# A helical minibinder against FlgB

The target was the flagellar basal body rod protein FlgB from Oscillospiraceae.

Target sequence: MSILDSVSTELIGKDLDGLWARQQAISDNLANFETPGYQTKSVSFENALKACLPDPAEPDAAQVTDGQRMEAVRSVEPQTAQTKEQKERADGNSVDLEQQEIEMARTALNYSYSLQAMSDTFSRLRTAITGK

Starting binder sequence: DLEELIDKFEENLEEYKELVKKAQKRFKQAKKKGGKPKDLKDFLEVLKKIVKLSQKKNKPLIEEIIGKLEELEEELEE

Predicted structure:
């Protein structure tokens, strides 16, 4: 088992995957804001990742091994769904431009934080492996 | 070689942050013009660059850095 096999590193990687999928979905929504019949896509993954974390209020959390937690994290995949609760325009398009811009800004900010966390992780692992 | 990869990753992160700021500026400019489809062209162009940087540069580079770290770990076990 390499030192690259940690729950923290896997969580950051899965978070990046989810945020990456969300960036793509929002870009598709915005590119199609005039496409008749287009339904806005959304991506979810954060609640599934949160469920993999230990809950210090639950005694059973101490009985879950790192291997079990790692398997649960690795099984999380981003889920893309079309939202049907937003108002549709006369052409059937449900894209809300201002909402999607706000979501892209939030997603981009979170992606930047997660990329920085991954960069810091790479630097610490390099030092642990090489002593530099 | 690993140092070069990490440096490139950090450069891409800074480029990503600048593109995000640019996209926000272009969206605000489009809203001042009325927010019509033709006014959003510049914003959508920047957004396309953001997605391309994320998909084509950041993701493969993370995989390459992980691979290099695995190589170095294996070499030190000898």
């Amino acid at each position: 088992m390499s030192i690259l096999d940690s729950v923290s590193t896997e969580l950051i990687g899965k978070d990046l995957d989810g945020l990456w999928a969300r960036q793509q979905a929002i870009s598709d929504n915005l590119a199609n804001f005039e496409t008749p019949g287009y339904q806005t896509k959304s991506v979810s993954f954060e609640n599934a990742l949160k469920a993999c974390l230990p809950d210090p209020a639950e005694p059973d959390a101490a009985q879950v091994t790192d291997g079990q937690r790692m398997e649960a994290v690795r099984s999380v995949e981003p889920q893309t769904a079309q939202t049907k609760e937003q108002k549709e325009r006369a052409d059937g398009n449900s894209v809300d431009l201002e909402q999607q811009e706000i979501e892209m800004a939030r997603t981009a900010l979170n992606y930047s934080y997660s990329l920085q966390a991954m960069s810091d992780t790479f630097s610490r692992l390099r030092t642990a492996i090489t002593g530099k | 070689d690993l140092e070069e990869l990490i440096d490139k990753f950090e450069e891409n992160l800074e480029e990503y942050k600048e593109l995000v700021k640019k996209a926000q500026k272009r969206f605000k400019q489009a809203k001042k013009k009325g927010g019509k489809p033709k006014d959003l062209k510049d914003f959508l162009e920047v957004l396309k660059k953001i997605v391309k940087l994320s998909q084509k540069k950041n993701k493969p580079l993370i995989e390459e850095i992980i691979g290099k770290l695995e190589e170095l770990e294996e070499e030190l076990e000898e």

All structures and binding effects described here were computed, and none was measured.

## 1. p.Glu73Ile

In the starting design, Glu73 on the binder's second helix lay against target Ser2 and Ile129 and hydrogen-bonded to the backbone of Ile3. The predicted call on p.Glu73Ile was much worse binding, and the starting design stood. The variant could not be placed reliably on the target. Isoleucine has no side-chain oxygen to accept that hydrogen bond, so an anchor to the target's N-terminal segment was probably lost.

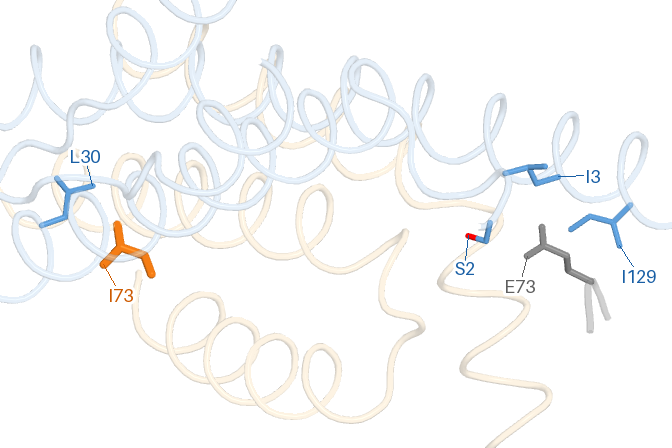
Binder p.Glu73Ile, overlaid on the earlier pose, near target Ser2, Ile3 and Ile129, with the old side chain gray, the new one orange and target residues blue. In every panel, a dashed line is a polar contact in that particular model; a bond that most other predictions lack is treated as absent in the text.

## 2. p.Ile65Val

Binder Ile65, also on helix 2, rested on the ring of target Phe122. Put simply, p.Ile65Val was predicted to leave the binder sticking about as tightly as before, and it was not kept. Valine still reached Phe122, suggesting that isoleucine's extra carbon contributed little.

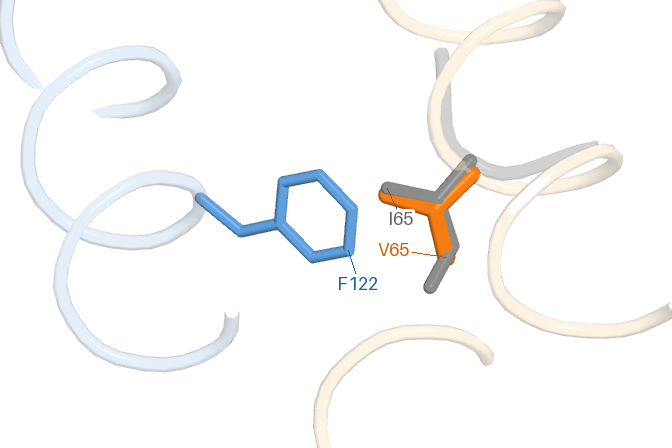
Binder p.Ile65Val beside target Phe122.

## 3. p.Leu44His and p.Gln55Ala

On binder helix 2, Leu44 packed against target Leu30, and Gln55 hydrogen-bonded to target Gln24. The form carrying p.Leu44His and p.Gln55Ala was predicted to perform on a par with the best design so far, which stayed in place. His44 only grazed Leu30, and Ala55 only brushed target Trp20. Binder Leu40 and Phe43 also lost contact with target Phe33 and Leu30, respectively. The thinner contacts do not explain the level result, though neither original side chain seemed indispensable.

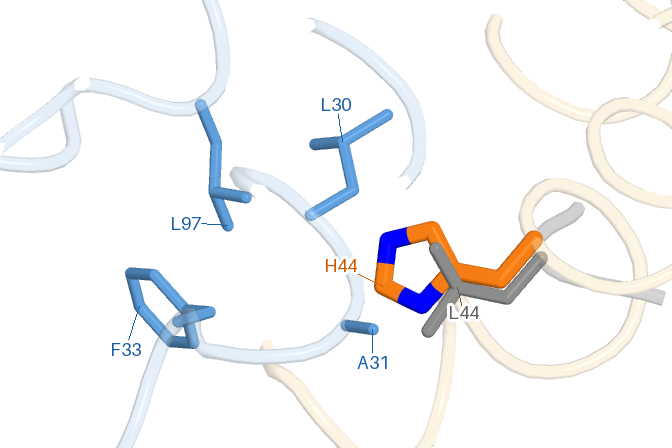
Binder p.Leu44His with target Leu30, Ala31, Phe33 and Leu97.

## 4. p.Ile65Thr

This variant returned to binder Ile65 and its contact with target Phe122. The mutation p.Ile65Thr was a predicted gain for binding and became part of the best design so far. Threonine kept the Phe122 contact, while binder Gln55 lost its hydrogen bond to target Gln24. Since similarly sized valine had made no difference, the hydroxyl may have suited a partly exposed position, but the contacts offer no clear explanation.

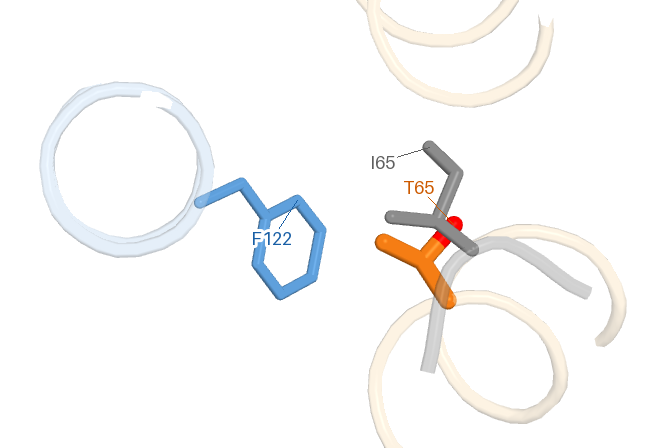
Binder p.Ile65Thr beside target Phe122.

## 5. p.Glu10Arg and p.Leu72Val

Binder Glu10 on helix 1 hydrogen-bonded to target Ser119, while Leu72 on helix 2 made only glancing contact with target Ile129. The predicted outcome of p.Glu10Arg with p.Leu72Val was a loss of target engagement, and both were dropped. Yet Arg10 bonded to target Ser119 and Ser123, and Val72 settled against Ile129. Farther away, binder Phe27 left target Leu97. The charge reversal or valine's weaker helix preference might have outweighed the new contacts, but the two mutations cannot be separated here.

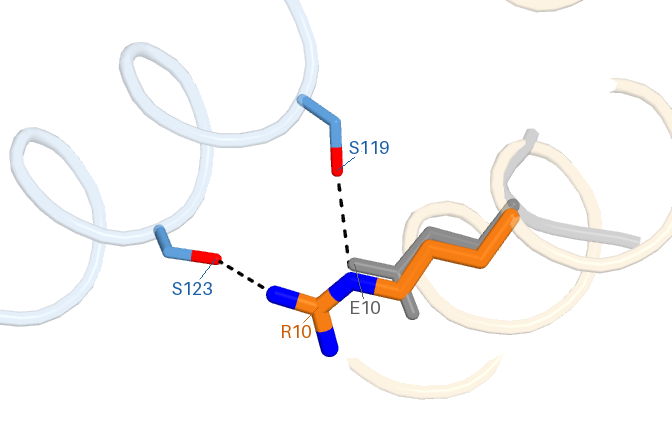
Binder p.Glu10Arg with target Ser119 and Ser123.

## 6. p.Tyr16Asn and p.Gln55Leu

Binder Tyr16, midway along helix 1, packed against target Gln23, Ala108 and Tyr111 and hydrogen-bonded to Gln23. Binder Gln55 now lay on target Trp20. Together, p.Tyr16Asn and p.Gln55Leu rendered the binder far less potent at binding in the prediction, and neither was retained. No dependable binding pose emerged. Asparagine is too short to fill a tyrosine's place, which makes it the likelier cause, although Leu55 may have contributed.

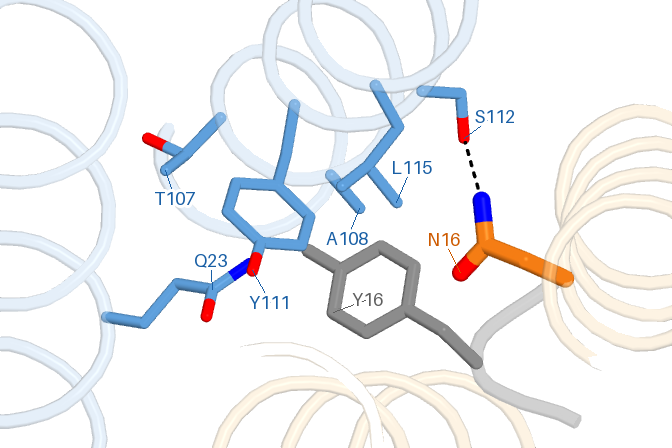
Binder p.Tyr16Asn among target Gln23, Ala108, Tyr111 and their neighbours.

## 7. p.Phe27Gly and p.Pro37Met

Binder Phe27, late in helix 1, covered target Leu97, Glu98 and Glu101. Binder Pro37, at the start of helix 2, met target loop residues Phe33 and Glu34. For p.Phe27Gly with p.Pro37Met, the predicted call was worse binding, so the pair was discarded.

Gly27 made no lasting contact, and Met37 scarcely reached Glu34. Binder Phe43 and Leu47 lost target Leu30 and Ser27, respectively. Binder Tyr16 gained packing on target Ser112 and Leu115, and binder Lys17 bonded to target Gln116, but this apparently could not offset the loosening around the turn between the helices. Either mutation could have been responsible.

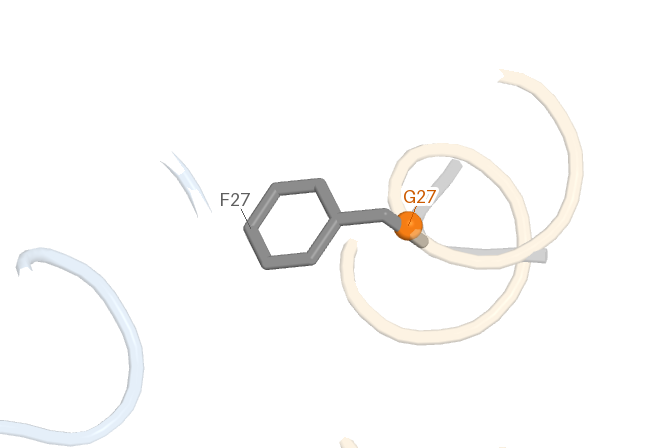
Binder p.Phe27Gly, with the old binder overlaid on the new pose and no target residue near enough to draw.

## 8. p.Tyr16Pro

Here only binder Tyr16 changed, the residue lying against target Gln23, Ala108 and Tyr111. Put simply, p.Tyr16Pro was predicted to make the binder stick far less tightly, and tyrosine stayed. The variant had no trustworthy pose. Proline removes both the aromatic ring and the hydroxyl, and it lacks the backbone NH that a helix needs, so it may have damaged both the interface and the fold.

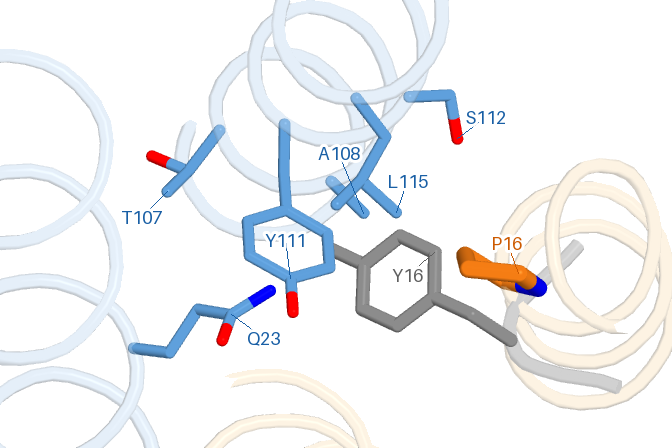
Binder p.Tyr16Pro among target Gln23, Ala108, Tyr111 and their neighbours.

## 9. p.Tyr16Phe and p.Ile66His

Binder Tyr16 still held its packing and its hydrogen bond to target Gln23, while Ile66 on helix 2 leaned on target Phe122. The form with p.Tyr16Phe and p.Ile66His was predicted to perform far worse than the best design so far and was set aside. Again, the pose was uncertain. Phenylalanine keeps the ring but cannot make the hydrogen bond, hinting that the hydroxyl mattered. However, a polar histidine against Phe122 could equally have done the harm.

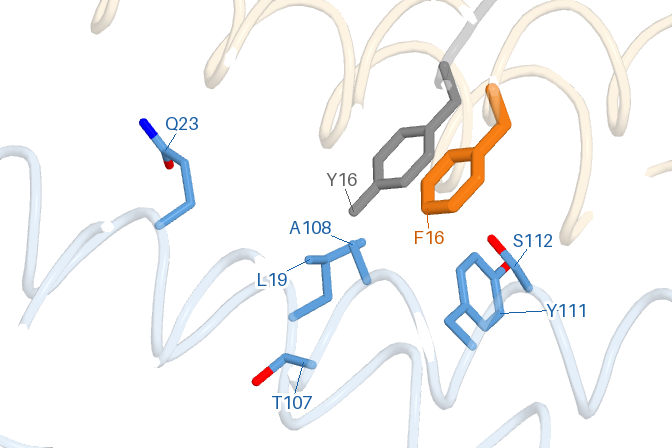
Binder p.Tyr16Phe with target Leu19, Gln23, Ala108, Tyr111 and their neighbours.

## 10. p.Leu69Trp

Binder Leu69 on helix 2 sat in a hydrophobic patch formed by target Phe122, Leu125 and Ile129. The mutation p.Leu69Trp was a large predicted loss for binding and was not adopted.

Trp69 touched target Leu4 and Leu125 but neither Phe122 nor Ile129. Binder Leu2 moved from target Arg126 to Leu125 and Ile129, and binder Asp7 formed a salt bridge with Arg126. Binder Tyr16 and Phe27 lost target Ala108 and Leu97, respectively. The indole was probably too bulky for the patch and shifted the binder along its length.

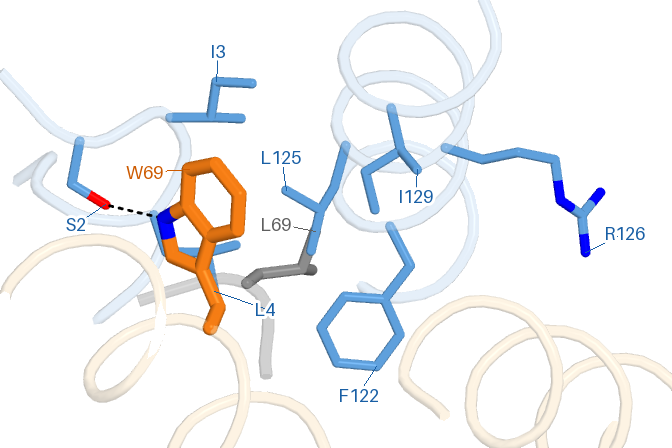
Binder p.Leu69Trp amid target Leu4, Phe122, Leu125, Ile129 and their neighbours.

## 11. p.Leu47Ala and p.Leu72Pro

On binder helix 2, Leu47 spanned target Ser27, Leu30 and Met104, whereas Leu72 only skimmed target Ile129. The predicted outcome of p.Leu47Ala with p.Leu72Pro was poorer engagement, and both leucines stayed. Ala47 reached only Met104, Pro72 held no stable contact, and binder Phe27 lost target Leu97. A gap in the hydrophobic packing and a proline within the helix are both plausible causes.

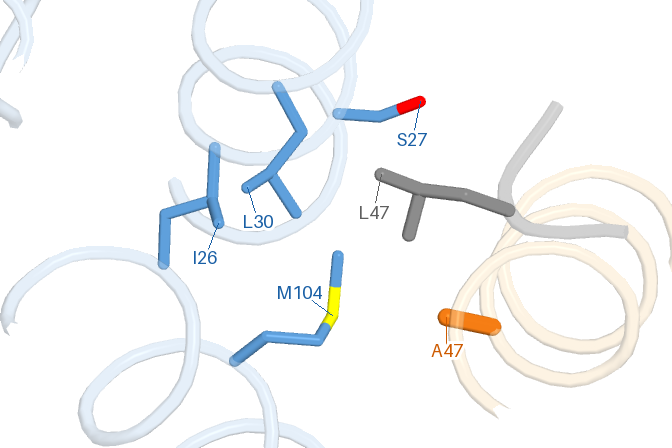
Binder p.Leu47Ala with target Ile26, Ser27, Leu30 and Met104.

## 12. p.Ile6Leu

Binder Ile6, early in helix 1, packed against target Phe122 and Arg126. In the prediction, p.Ile6Leu rendered the binder more potent at binding, and it joined Thr65 in the best design so far. Leu6 lay against target Ser123 instead, while binder Asn58 gained target Leu115 and binder Leu76 gained target Thr130. Leucine branches farther from the backbone and favors helices more than isoleucine does, which may have let the binder seat more comfortably.

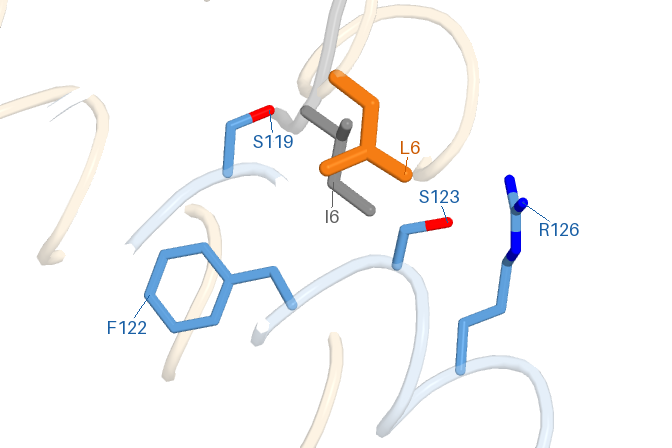
Binder p.Ile6Leu with target Ser119, Phe122, Ser123 and Arg126.

## 13. p.Lys31Val

Binder Lys31, near the end of helix 1, lay along target Glu98 and formed a salt bridge with it. The predicted call on p.Lys31Val was much worse binding, so lysine remained. Val31 hardly touched Glu98. Binder Ser54 and Gln55 lost hydrogen bonds to target Trp20, although binder Leu47 gained packing on target Met104. A short, neutral side chain cannot pair with glutamate, and losing that tether probably unsettled the wider interface.

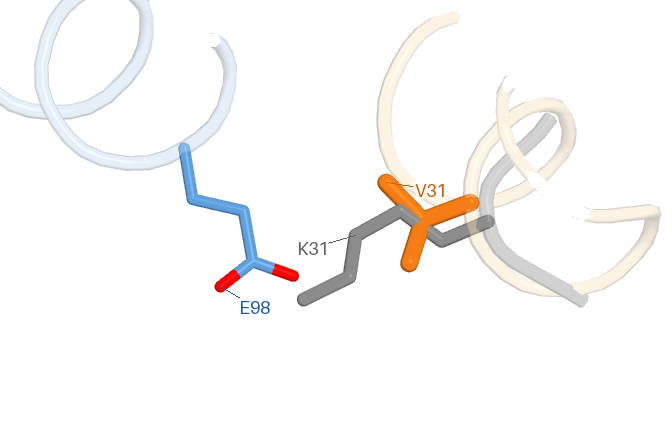
Binder p.Lys31Val beside target Glu98.

## 14. p.Leu40Phe and p.Leu76Met

Near opposite ends of binder helix 2, Leu40 contacted target Phe33 and Leu97, and Leu76 contacted target Ile129 and Thr130. Put simply, p.Leu40Phe with p.Leu76Met was predicted to make the binder stick more tightly, and both were carried forward. Phe40 kept the same partners, Met76 retained only Ile129, and binder Leu69 lost Ile129. A broader aromatic surface against Phe33 could explain the gain, but neither mutation was tested alone.

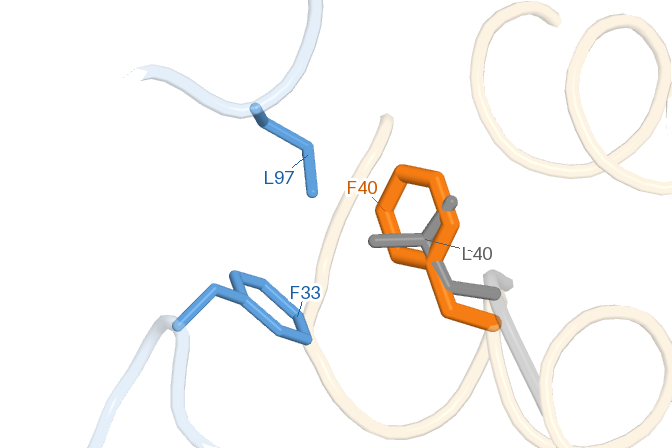
Binder p.Leu40Phe with target Phe33 and Leu97.

## 15. p.Leu13Ile

Binder Leu13 on helix 1 lay across target Ser112, Leu115 and Gln116. The p.Leu13Ile form was predicted to perform about as well as the best design so far and did not replace it. Ile13 kept Leu115 and Gln116 but lost Ser112. Binder Leu6 and Ile62 gained target Phe122 and Leu115, respectively, while binder Asn58 lost a hydrogen bond to target Tyr111. These small exchanges seem to have cancelled out.

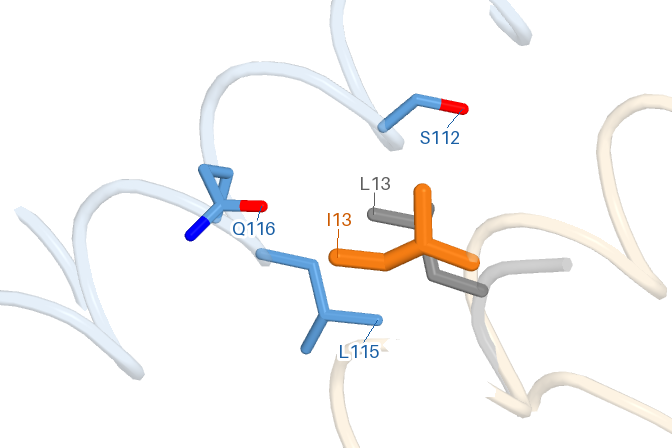
Binder p.Leu13Ile with target Ser112, Leu115 and Gln116.

## 16. p.Glu73Asp

Binder Glu73 now hydrogen-bonded to target Ser2 as well as the Ile3 backbone, and packed against Ser2 and Ile129. The mutation p.Glu73Asp was a predicted loss for binding and was left behind.

Asp73 kept only Ile129. Binder Leu6 traded target Ser123 for Phe122, binder Leu69 regained Ile129, and binder Leu72 lost target Ile129 and Thr130. Aspartate retains the charge but is one methylene shorter. Taken with the isoleucine variant, this suggests that the position needed both a hydrogen-bond acceptor and enough reach.

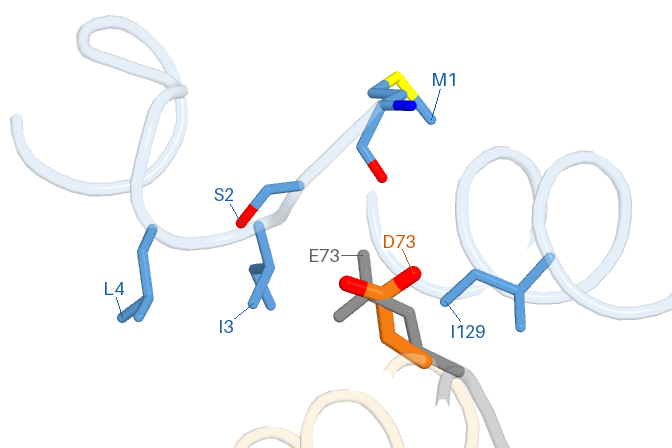
Binder p.Glu73Asp with target Met1, Ser2, Ile3, Leu4 and Ile129.

## 17. p.Val51Lys

Binder Val51, in the middle of helix 2, lightly touched target Gln23, Gln24 and Ser27. The predicted outcome of p.Val51Lys for target engagement was a large loss, and valine was kept. Lys51 packed on Gln24 and hydrogen-bonded to it, but farther along the helix, binder Leu72 lost target Ile129 and Thr130, and binder Glu73 lost Ile129. The long, charged side chain may have levered the helix away at a spot with little spare room.

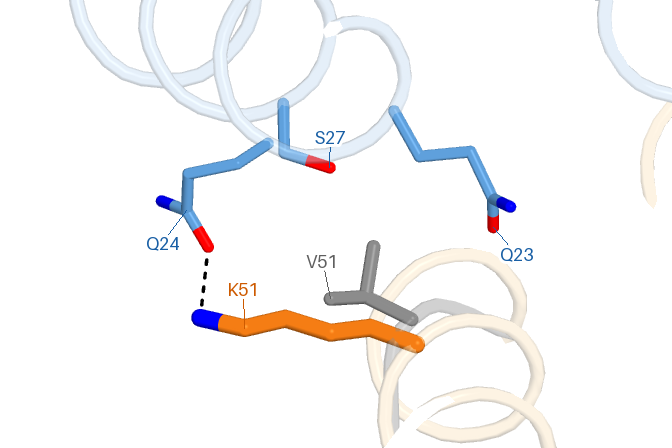
Binder p.Val51Lys with target Gln23, Gln24 and Ser27.

## The final design

The best design overall came from variant 14 and carried p.Ile6Leu, p.Leu40Phe, p.Ile65Thr and p.Leu76Met. It was predicted to bind far better than the starting design, with a confidently modelled interface.

Final binder sequence: DLEELLDKFEENLEEYKELVKKAQKRFKQAKKKGGKPKDFKDFLEVLKKIVKLSQKKNKPLIEETIGKLEELEEEMEE

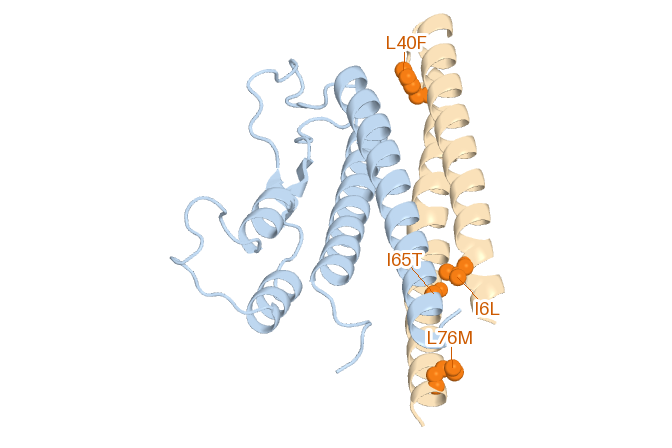
The final complex, with the target pale blue, the binder pale orange and the side chains that differ from the start shown as orange spheres.

## What FlgB wants from a binder

The predictions favor two intact helices held by well-placed polar anchors. On the binder, these are Tyr16 against target Gln23, Ala108 and Tyr111, Lys31 paired with target Glu98, and Glu73 reaching target Ser2 and the Ile3 backbone.

Around those anchors, they favor fitted hydrophobic packing. Binder position 69 suits leucine against target Phe122 and Leu125, position 6 prefers leucine to isoleucine, and position 13 accepts either. Position 65 does best with a small, polar threonine beside Phe122. Evidence from paired mutations also supports binder Phe27 and Phe40 around target Leu97, Pro37 by target Phe33, Leu47 against target Leu30 and Met104, and Met76 on target Ile129.

The predictions argue against shortening the anchors or removing their polar groups, introducing proline within a helix, and placing tryptophan at binder position 69 or lysine at 51. A new hydrogen bond was no guarantee of better predicted binding when packing elsewhere was lost.